# Reading a nanobody interface on ribosome-binding factor A

Ribosome-binding factor A helps bacteria mature the small subunit of their ribosomes. The target here is the version from Candidatus Jorgensenbacteria, and the sequence may be one domain of it. The binder is a nanobody, numbered sequentially along the chain shown.

Target sequence: MRSHHNEKLASVIEHELNLILVRDFNFGGAIVTILDATVSKDNLKARVRLGIIPYIKEVEAFMEIKKREREIRHKILKNTRLRAVPKLFFEIVQEQKTETA

Starting design: QVQLQESGGGLVQAGGSLRLSCTVSGRIPSRSQVGWFRQAAGKGREFVAAMGWRSNDAYHTDSVKGRFTISKDSAKNTMYLQMNSLKPEDTAVYYCAHIVRSYRGGTYNLEFNWGQGTQVTVSS

Folding the sequences together gives this model.
């Protein structure tokens, strides 16, 4: 199995995605942090976990990221040595509070 | 499933005012948000304002801050967008949306339920 390969792919994606979000996005004062990226066993999908602060601004920031997903993949492909970039699926990490039970 | 009905759009002169309404029907989760978005001809849909369904927290994009105010009437399950000092660049189709968190073990996505849109046209 190629778990070593999946981890390297995720690392490349995470690194380049960080640069893209800083360079090419305006989040209207929201702070968007990539917490991690993981790639599926078949290398077709990448799960990207985000932190977005403050909570009330998450709608604007998340929508902007999701609607530009194809653009992001093209930039990763252009700026790295990858032959293909998996489809990116973005999720927001829930705040760590007891109220989420 | 939540359903949304928008009203209040129309033609108005620059400097004028309009109030958009969005009636939300169905069971509304306490942690959901409701918001307004707009789409000018030839452009993508953009965020205007949102607020929590149960909280008083509201957020407006910079270009409308001070001119537009989102509000709600919980008894009527209705959200409003008061639009003052309208400019021609505010011309767009305005959409109401109900935004719900879809949880998966410590993370979530945002799910958007859209209305049909109402046209706002601001003449110079």
């Amino acid at each position: 199995m190629r778990s070593h390969h999946n981890e390297k792919l995720a690392s490349v994606i995470e690194h380049e995605l960080n640069l893209i979000l800083v360079r090419d996005f305006n989040f209207g004062g929201a702070i968007v942090t990539i917490l991690d990226a993981t790639v599926s066993k078949d290398n077709l999908k990448a799960r990207v976990r985000l932190g977005i602060i403050p909570y009330i601004k998450e709608v604007e920031a998340f929508m902007e990221i999701k609607k530009r997903e194809r653009e992001i993949r093209h930039k990763i492909l252009k700026n790295t040595r990858l032959r293909a970039v998996p489809k990116l699926f973005f999720e927001i990490v829930q705040e760590q509070k007891t109220e989420t039970a | 499933q939540v359903q949304l009905q928008e009203s209040g759009g129309g033609l108005v002169q620059a400097g004028g005012s309009l109030r958009l309404s969005c009636t939300v029907s169905g069971r509304i989760p306490s942690r959901s948000q409701v918001g307004w978005f707009r789409q000018a001809a030839g452009k993508g849909r953009e965020f205007v304002a949102a607020m929590g369904w149960r909280s008083n927290d509201a957020y407006h994009t910079d270009s409308v801050k001070g001119r537009f105010t989102i509000s709600k009437d919980s008894a009527k399950n209705t959200m409003y967008l008061q639009m003052n000092s309208l400019k021609p660049e505010d011309t767009a189709v305005y959409y109401c949306a109900h935004i719900v968190r879809s949880y998966r073990g410590g993370t979530y996505n945002l799910e958007f339920n859209w209305g049909q849109g109402t046209q706002v046209t601001v003449s110079s």

Every effect reported here rests on how a structure prediction model scores the interface, so structures and outcomes alike are computed, not measured.

## How the starting design sits

In the predicted complex, the nanobody covers a helical stretch of the target, from Tyr55 to Lys67, and a neighboring strand around Phe90 to Val93. CDR3 does much of the work. Its Tyr108 pairs backbone to backbone with target Ile92, its Leu110 sits among target Val59, Phe62 and Ile92, and its Arg101 forms a salt bridge with target Glu58. CDR2 contributes Tyr59, near target Ile56, Lys57 and Glu60. Framework residues Phe37, Arg45, Phe47 and Trp114 add contacts along the helix.

Each round edits the best design so far, called the baseline. An edit is carried forward only if predicted binding becomes stronger.

## CDR2, CDR1 and the middle of CDR3

Round 1 makes one edit, Tyr59 to Lys. The tyrosine packs against target Ile56, Lys57 and Glu60, and hydrogen-bonds to Glu60 and to the backbone of Gly28. Predicted binding is weaker, and the baseline stays. The model does not place the lysine reliably. A likely cost is a second positive charge beside target Lys57.

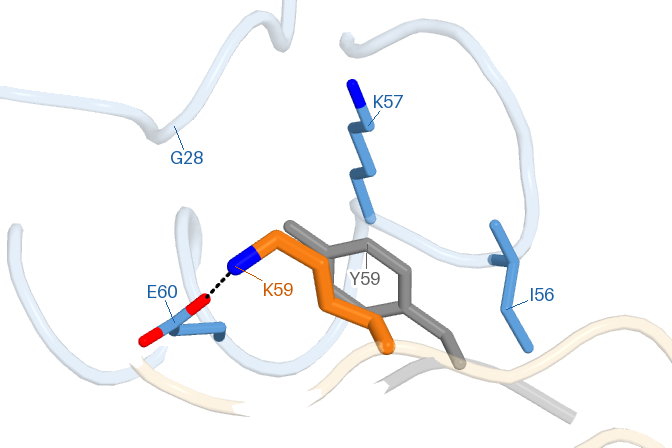
Tyr59 to Lys, with the old side chain in gray, the new one in orange, and target residues Gly28, Ile56, Lys57 and Glu60 in blue. Dashes in these pictures mark polar contacts in a single prediction; the text follows the consensus of the predictions, so the two can differ.

Round 2 pairs Arg31 to Tyr with Tyr108 to His. Arg31, in CDR1, only grazes target Tyr55, Glu99 and Thr100. Tyr108 packs against target Glu58, Ile92 and Gln94, with a hydrogen bond to Glu58 besides its backbone pairing. Together the edits leave predicted binding weaker, and the baseline is unchanged. Tyr31 now packs on Glu99, and His108 keeps both hydrogen bonds and adds one to the backbone of Ile92. But His108 no longer packs on Glu58, and binder residues Arg45 and Leu110 each lose a contact. Histidine's smaller ring may cover less surface, though the pair cannot be separated.

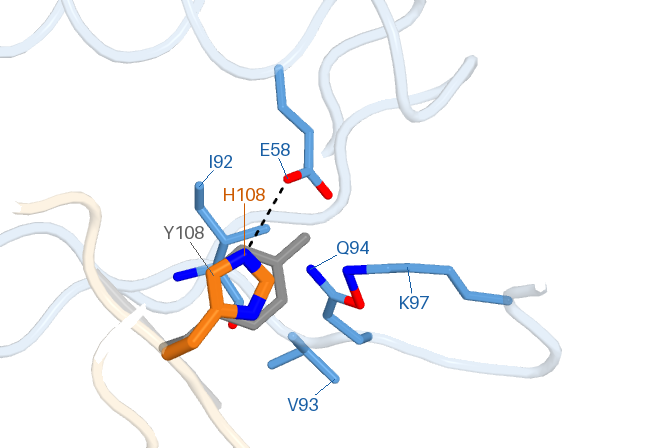
Tyr108 to His, beside target residues Glu58, Ile92, Val93, Gln94 and Lys97.

Round 3 combines Gly52 to Leu in CDR2 with Leu110 to Asn in CDR3. Gly52 hardly meets the target, at Ile56, while Leu110 packs on Glu58, Val59, Phe62 and Ile92. Predicted binding is much weaker, so neither edit is kept. Neither new side chain gets a trustworthy position. Polar asparagine is probably a poor match for the greasy residues around position 110, but the leucine at 52 could also contribute.

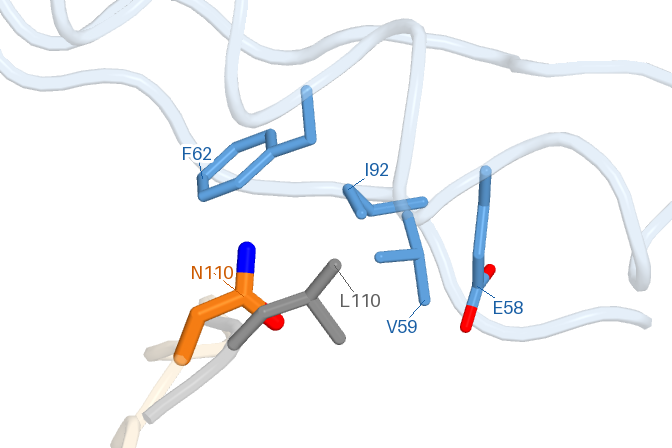
Leu110 to Asn, laid onto the earlier design's pose, with target residues Glu58, Val59, Phe62 and Ile92.

## Position 107, facing the strand

Round 4 changes Thr107 to Leu. The threonine packs on target Arg49, Glu91, Ile92 and Val93 and hydrogen-bonds to Glu91. The result is weaker predicted binding, and the baseline holds. The leucine's placement is uncertain. Its side chain cannot hydrogen-bond, which probably matters next to charged Glu91.

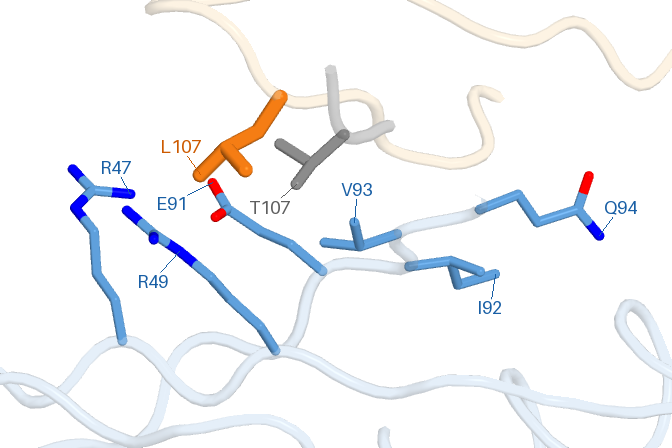
Thr107 to Leu, among target residues Arg47, Arg49, Glu91, Ile92, Val93 and Gln94.

Round 5 returns to CDR2 with Tyr59 to Arg, joined by Phe112 to His in CDR3. Tyr59 has the contacts described in round 1, and Phe112 packs on target Val59 and Met63. Predicted binding drops sharply, and both edits are set aside. The model is unsure where either new residue goes. Arginine, like lysine, puts positive charge near target Lys57, but the histidine may share the blame.

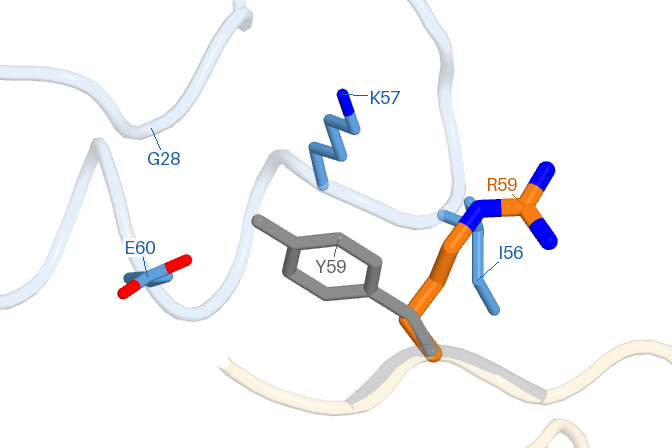
Tyr59 to Arg, laid onto the earlier design's pose, near target residues Gly28, Ile56, Lys57 and Glu60.

Round 6 tries Thr107 to Ser, starting from the same threonine contacts as round 4. Predicted binding is stronger, and Ser107 joins the baseline. The serine gives up the listed packing but hydrogen-bonds to both Arg47 and Glu91. A small side chain that keeps its hydroxyl seems to suit this polar spot.

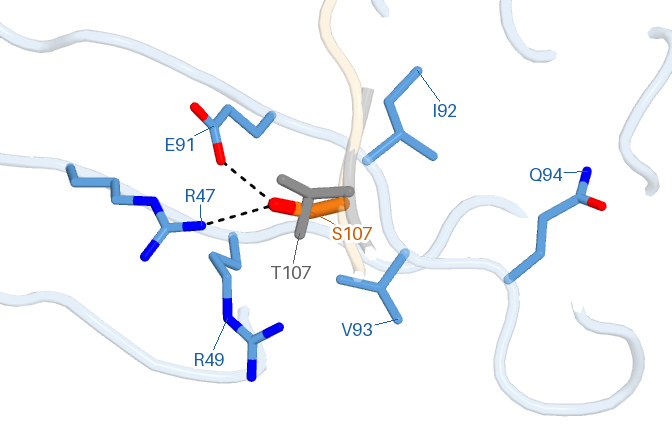
Thr107 to Ser, with target residues Arg47, Arg49, Glu91, Ile92, Val93 and Gln94.

## The far side of CDR3

Round 7 edits Arg104 to Asn and Phe112 to Ile. Arg104 forms a salt bridge with target Glu91, and Phe112 packs on Val59 and Met63. The pair makes predicted binding stronger and becomes part of the baseline. Asn104 is left with only faint contact with Arg47 and Glu91, Ile112 keeps Met63 alone, and binder Trp114 lets go of Met63. Binder Asn109 gains a hydrogen bond to Lys66. On balance these contacts do not explain the gain, and neither edit can claim it.

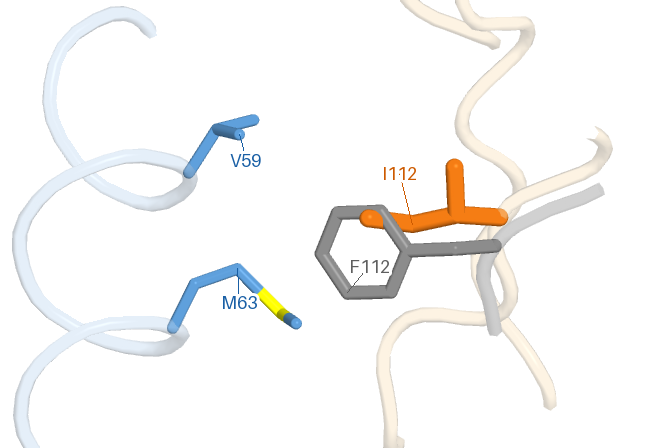
Phe112 to Ile, beside target residues Val59 and Met63.

Round 8 brings Gly52 to Pro and Asn109 to Thr. Gly52 has no steady contact with the target, while Asn109 packs on Phe62 and hydrogen-bonds to Lys66. Predicted binding is stronger again, and both edits are carried forward. Pro52 still has no steady contact. Thr109 packs on Phe62 and Glu91 but loses the bond to Lys66, a trade that does not clearly account for the improvement.

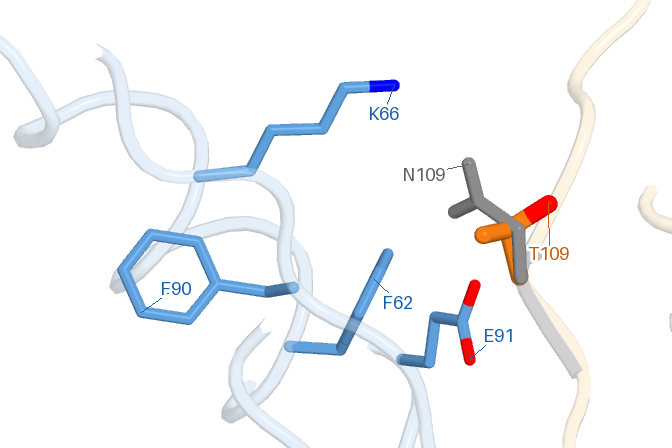
Asn109 to Thr, with target residues Phe62, Lys66, Phe90 and Glu91.

## CDR2 against the helix

Round 9 changes Tyr59 to Glu. In the current baseline, the tyrosine packs on Ile56, Lys57 and Glu60 and hydrogen-bonds to Glu60. Predicted binding is about the same, so the tyrosine stays. Glu59 packs on Ile56 and Lys57 and forms a salt bridge with Lys57. Nearby, binder Pro52 reaches Ile56 and Arg101 packs on Tyr55, while Phe37 loses Val59 and binder Lys65 comes close to the like-charged Lys57. The opposite charge facing Lys57 may make up for the lost ring.

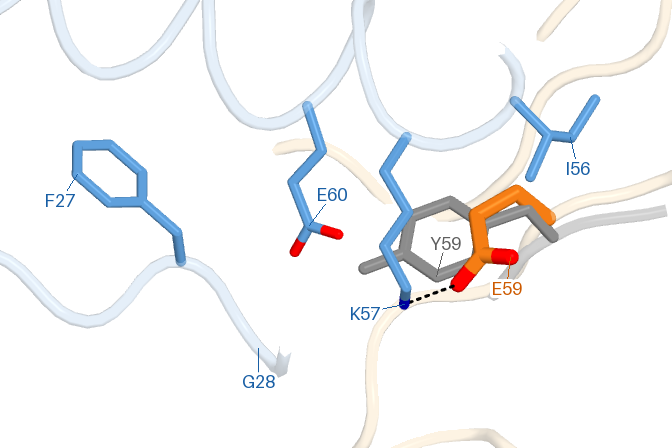
Tyr59 to Glu, near target residues Phe27, Gly28, Ile56, Lys57 and Glu60.

Round 10 joins Tyr59 to Leu with Ile112 to Leu. The tyrosine's contacts are those of round 9, and Ile112 packs on Met63. This time predicted binding is weaker, and the baseline remains. Leu59 still packs on Ile56 and Lys57, Leu112 still meets Met63, and Phe37 loses Val59. The missing hydrogen bond to Glu60 is a plausible cost, since leucine has no polar group to offer.

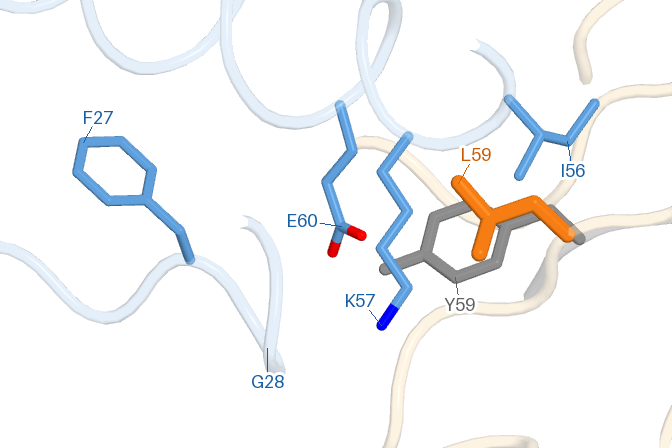
Tyr59 to Leu, with target residues Phe27, Gly28, Ile56, Lys57 and Glu60.

Round 11 sets Tyr59 to Phe alongside Tyr108 to Arg. Tyr59 is as before, and Tyr108 still has its packing, its bond to Glu58 and its backbone pairing with Ile92. Predicted binding is far weaker, and neither edit is adopted. Neither new side chain is placed with confidence. Phenylalanine removes only a hydroxyl, so losing the aromatic ring at 108 may be the larger change, though the pair does not prove it.

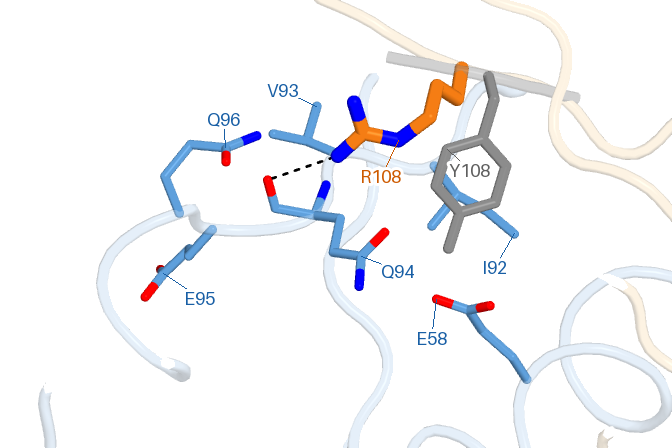
Tyr108 to Arg, among target residues Glu58, Ile92, Val93, Gln94, Glu95 and Gln96.

## The heart of CDR3

Round 12 combines Ser107 to Asp and Leu110 to Lys. Ser107 hydrogen-bonds to Arg47 and Glu91 and packs on Glu91; Leu110 still sits among Glu58, Val59, Phe62 and Ile92. The loss in predicted binding is large, and the baseline stands. The modelled positions of both new residues are unreliable. Each edit adds an awkward charge, one negative near Glu91 and one positive among greasy side chains.

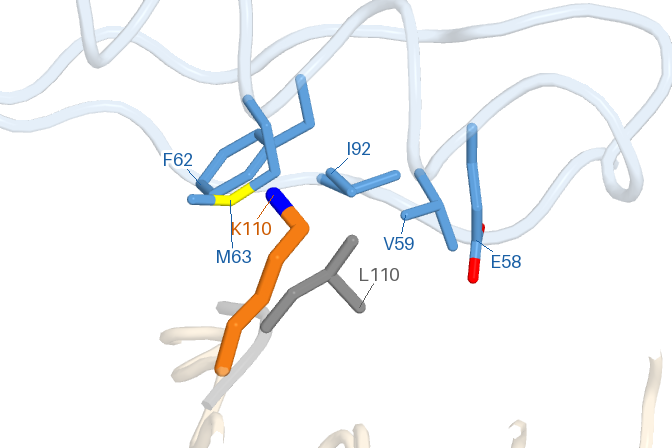
Leu110 to Lys, laid onto the earlier design's pose, with target residues Glu58, Val59, Phe62, Met63 and Ile92.

Round 13 makes a single edit, Arg101 to Phe. The arginine forms a salt bridge with Glu58 and hydrogen-bonds to Gln94. Predicted binding becomes much weaker, and Arg101 is retained. Phe101 merely brushes Val59, and the whole pose shifts. Some contacts appear, including a salt bridge from binder Asp62 to Lys57, but Tyr59 loses its bond to Glu60, and Phe37 and Ile99 lose Val59. Phenylalanine cannot replace the positive charge facing Glu58, the likeliest reason.

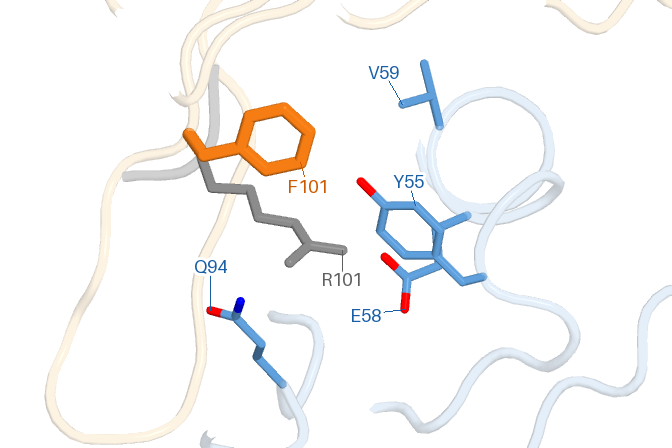
Arg101 to Phe, beside target residues Tyr55, Glu58, Val59 and Gln94.

Round 14 tests Ser107 to Glu with Leu110 to Trp, replacing the same contacts as round 12. Again predicted binding is far weaker, and the baseline is kept. No dependable placement emerges for either residue. Glutamate sets like charge near Glu91, and tryptophan may be too bulky for leucine's place.

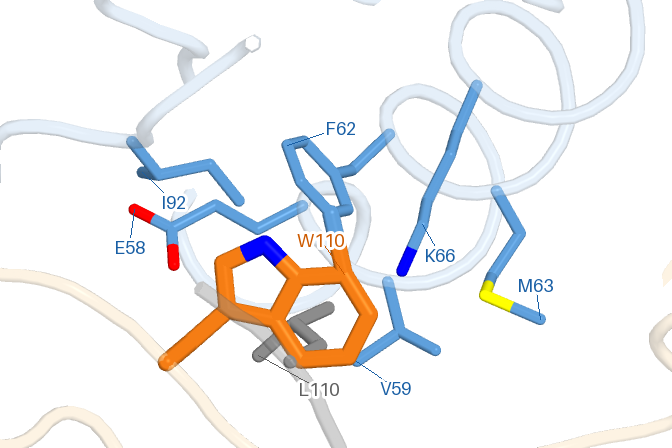
Leu110 to Trp, with target residues Glu58, Val59, Phe62, Met63, Lys66 and Ile92.

## The rim and the CDR3 backbone

Round 15 edits Gln33 to Asn in CDR1 and Ser102 to Ile in CDR3. Gln33 only skims Glu58 and Val59, and Ser102 has no steady contact. Predicted binding is essentially unchanged, and the baseline stays. Asn33 is just as marginal, and Ile102 still finds no partner. Small shifts elsewhere, such as Asn104 bonding to Glu91 while Phe37 loses Val59, may offset one another.

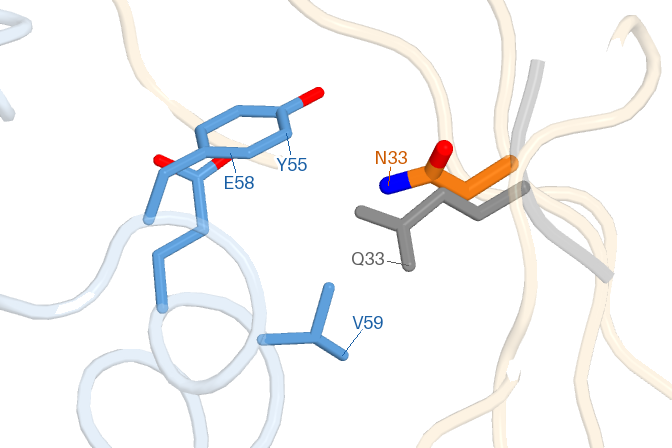
Gln33 to Asn, near target residues Tyr55, Glu58 and Val59.

Round 16 pairs Gly106 to Leu with Tyr108 to Leu. Gly106 lightly touches Ile92 and Val93, while Tyr108 has the contacts listed in round 11. Predicted binding is much weaker, and neither edit is kept. The model settles on no clear position for either leucine. Leucine lacks tyrosine's ring and hydroxyl, but added bulk at 106 could matter too.

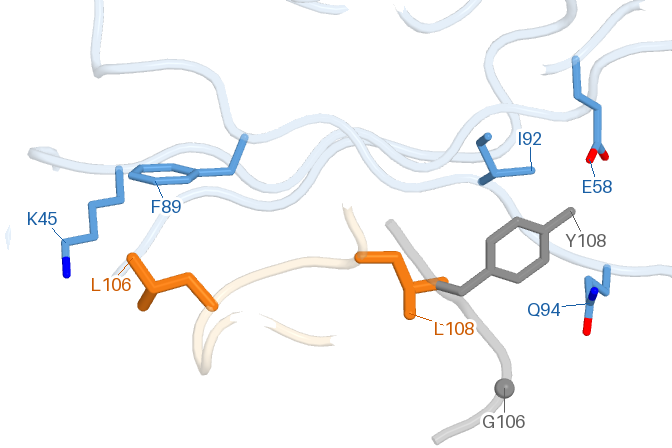
Gly106 to Leu and Tyr108 to Leu, with target residues Lys45, Glu58, Phe89, Ile92 and Gln94.

The best design is therefore the baseline set in round 8. It carries Gly52 to Pro, Arg104 to Asn, Thr107 to Ser, Asn109 to Thr and Phe112 to Ile, and its predicted binding is far stronger than the start's.

Final design: QVQLQESGGGLVQAGGSLRLSCTVSGRIPSRSQVGWFRQAAGKGREFVAAMPWRSNDAYHTDSVKGRFTISKDSAKNTMYLQMNSLKPEDTAVYYCAHIVRSYNGGSYTLEINWGQGTQVTVSS

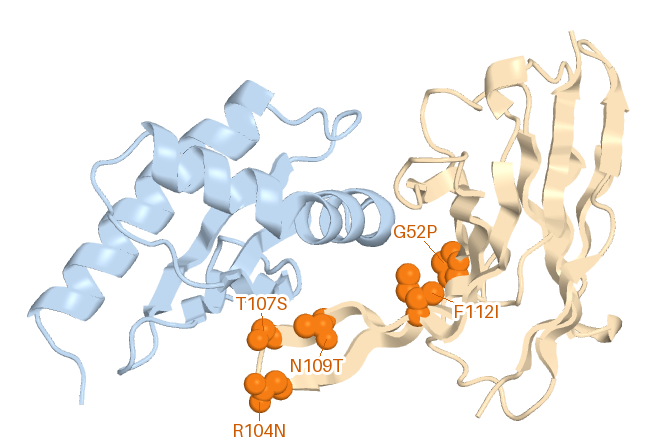
The whole final complex, with the target in pale blue, the binder in pale orange, and the side chains that differ from the start as orange spheres.

## What this target wants from a binder

The predictions favor a binder that matches both the charges and the greasy patches of this surface. The clearest lessons come from single edits. Position 101 wants a positive charge for target Glu58, and phenylalanine there is costly. Position 107 wants a small hydroxyl side chain near Arg47 and Glu91: serine is favored over threonine, and leucine does worse than threonine. Aspartate and glutamate at 107 appear only in poor pairs, so avoiding negative charge there is sensible but unproven. At position 59, tyrosine serves well and glutamate does about equally well, while lysine is disfavored beside target Lys57. Arginine, leucine and phenylalanine also fare badly there, but always with a second edit.

Other lessons are less certain because edits came together. Position 110 seems to want leucine against Val59, Phe62 and Ile92, since pairs containing asparagine, lysine or tryptophan all fall far behind. Position 108 seems to want tyrosine, for its ring and its bond to Glu58; pairs with histidine, arginine or leucine all lose ground. Isoleucine at 112, asparagine at 104, proline at 52 and threonine at 109 belong to favored pairs, but their separate worth is unknown. Positions 33 and 102, at the rim, look tolerant and offer little to gain from the edits tried.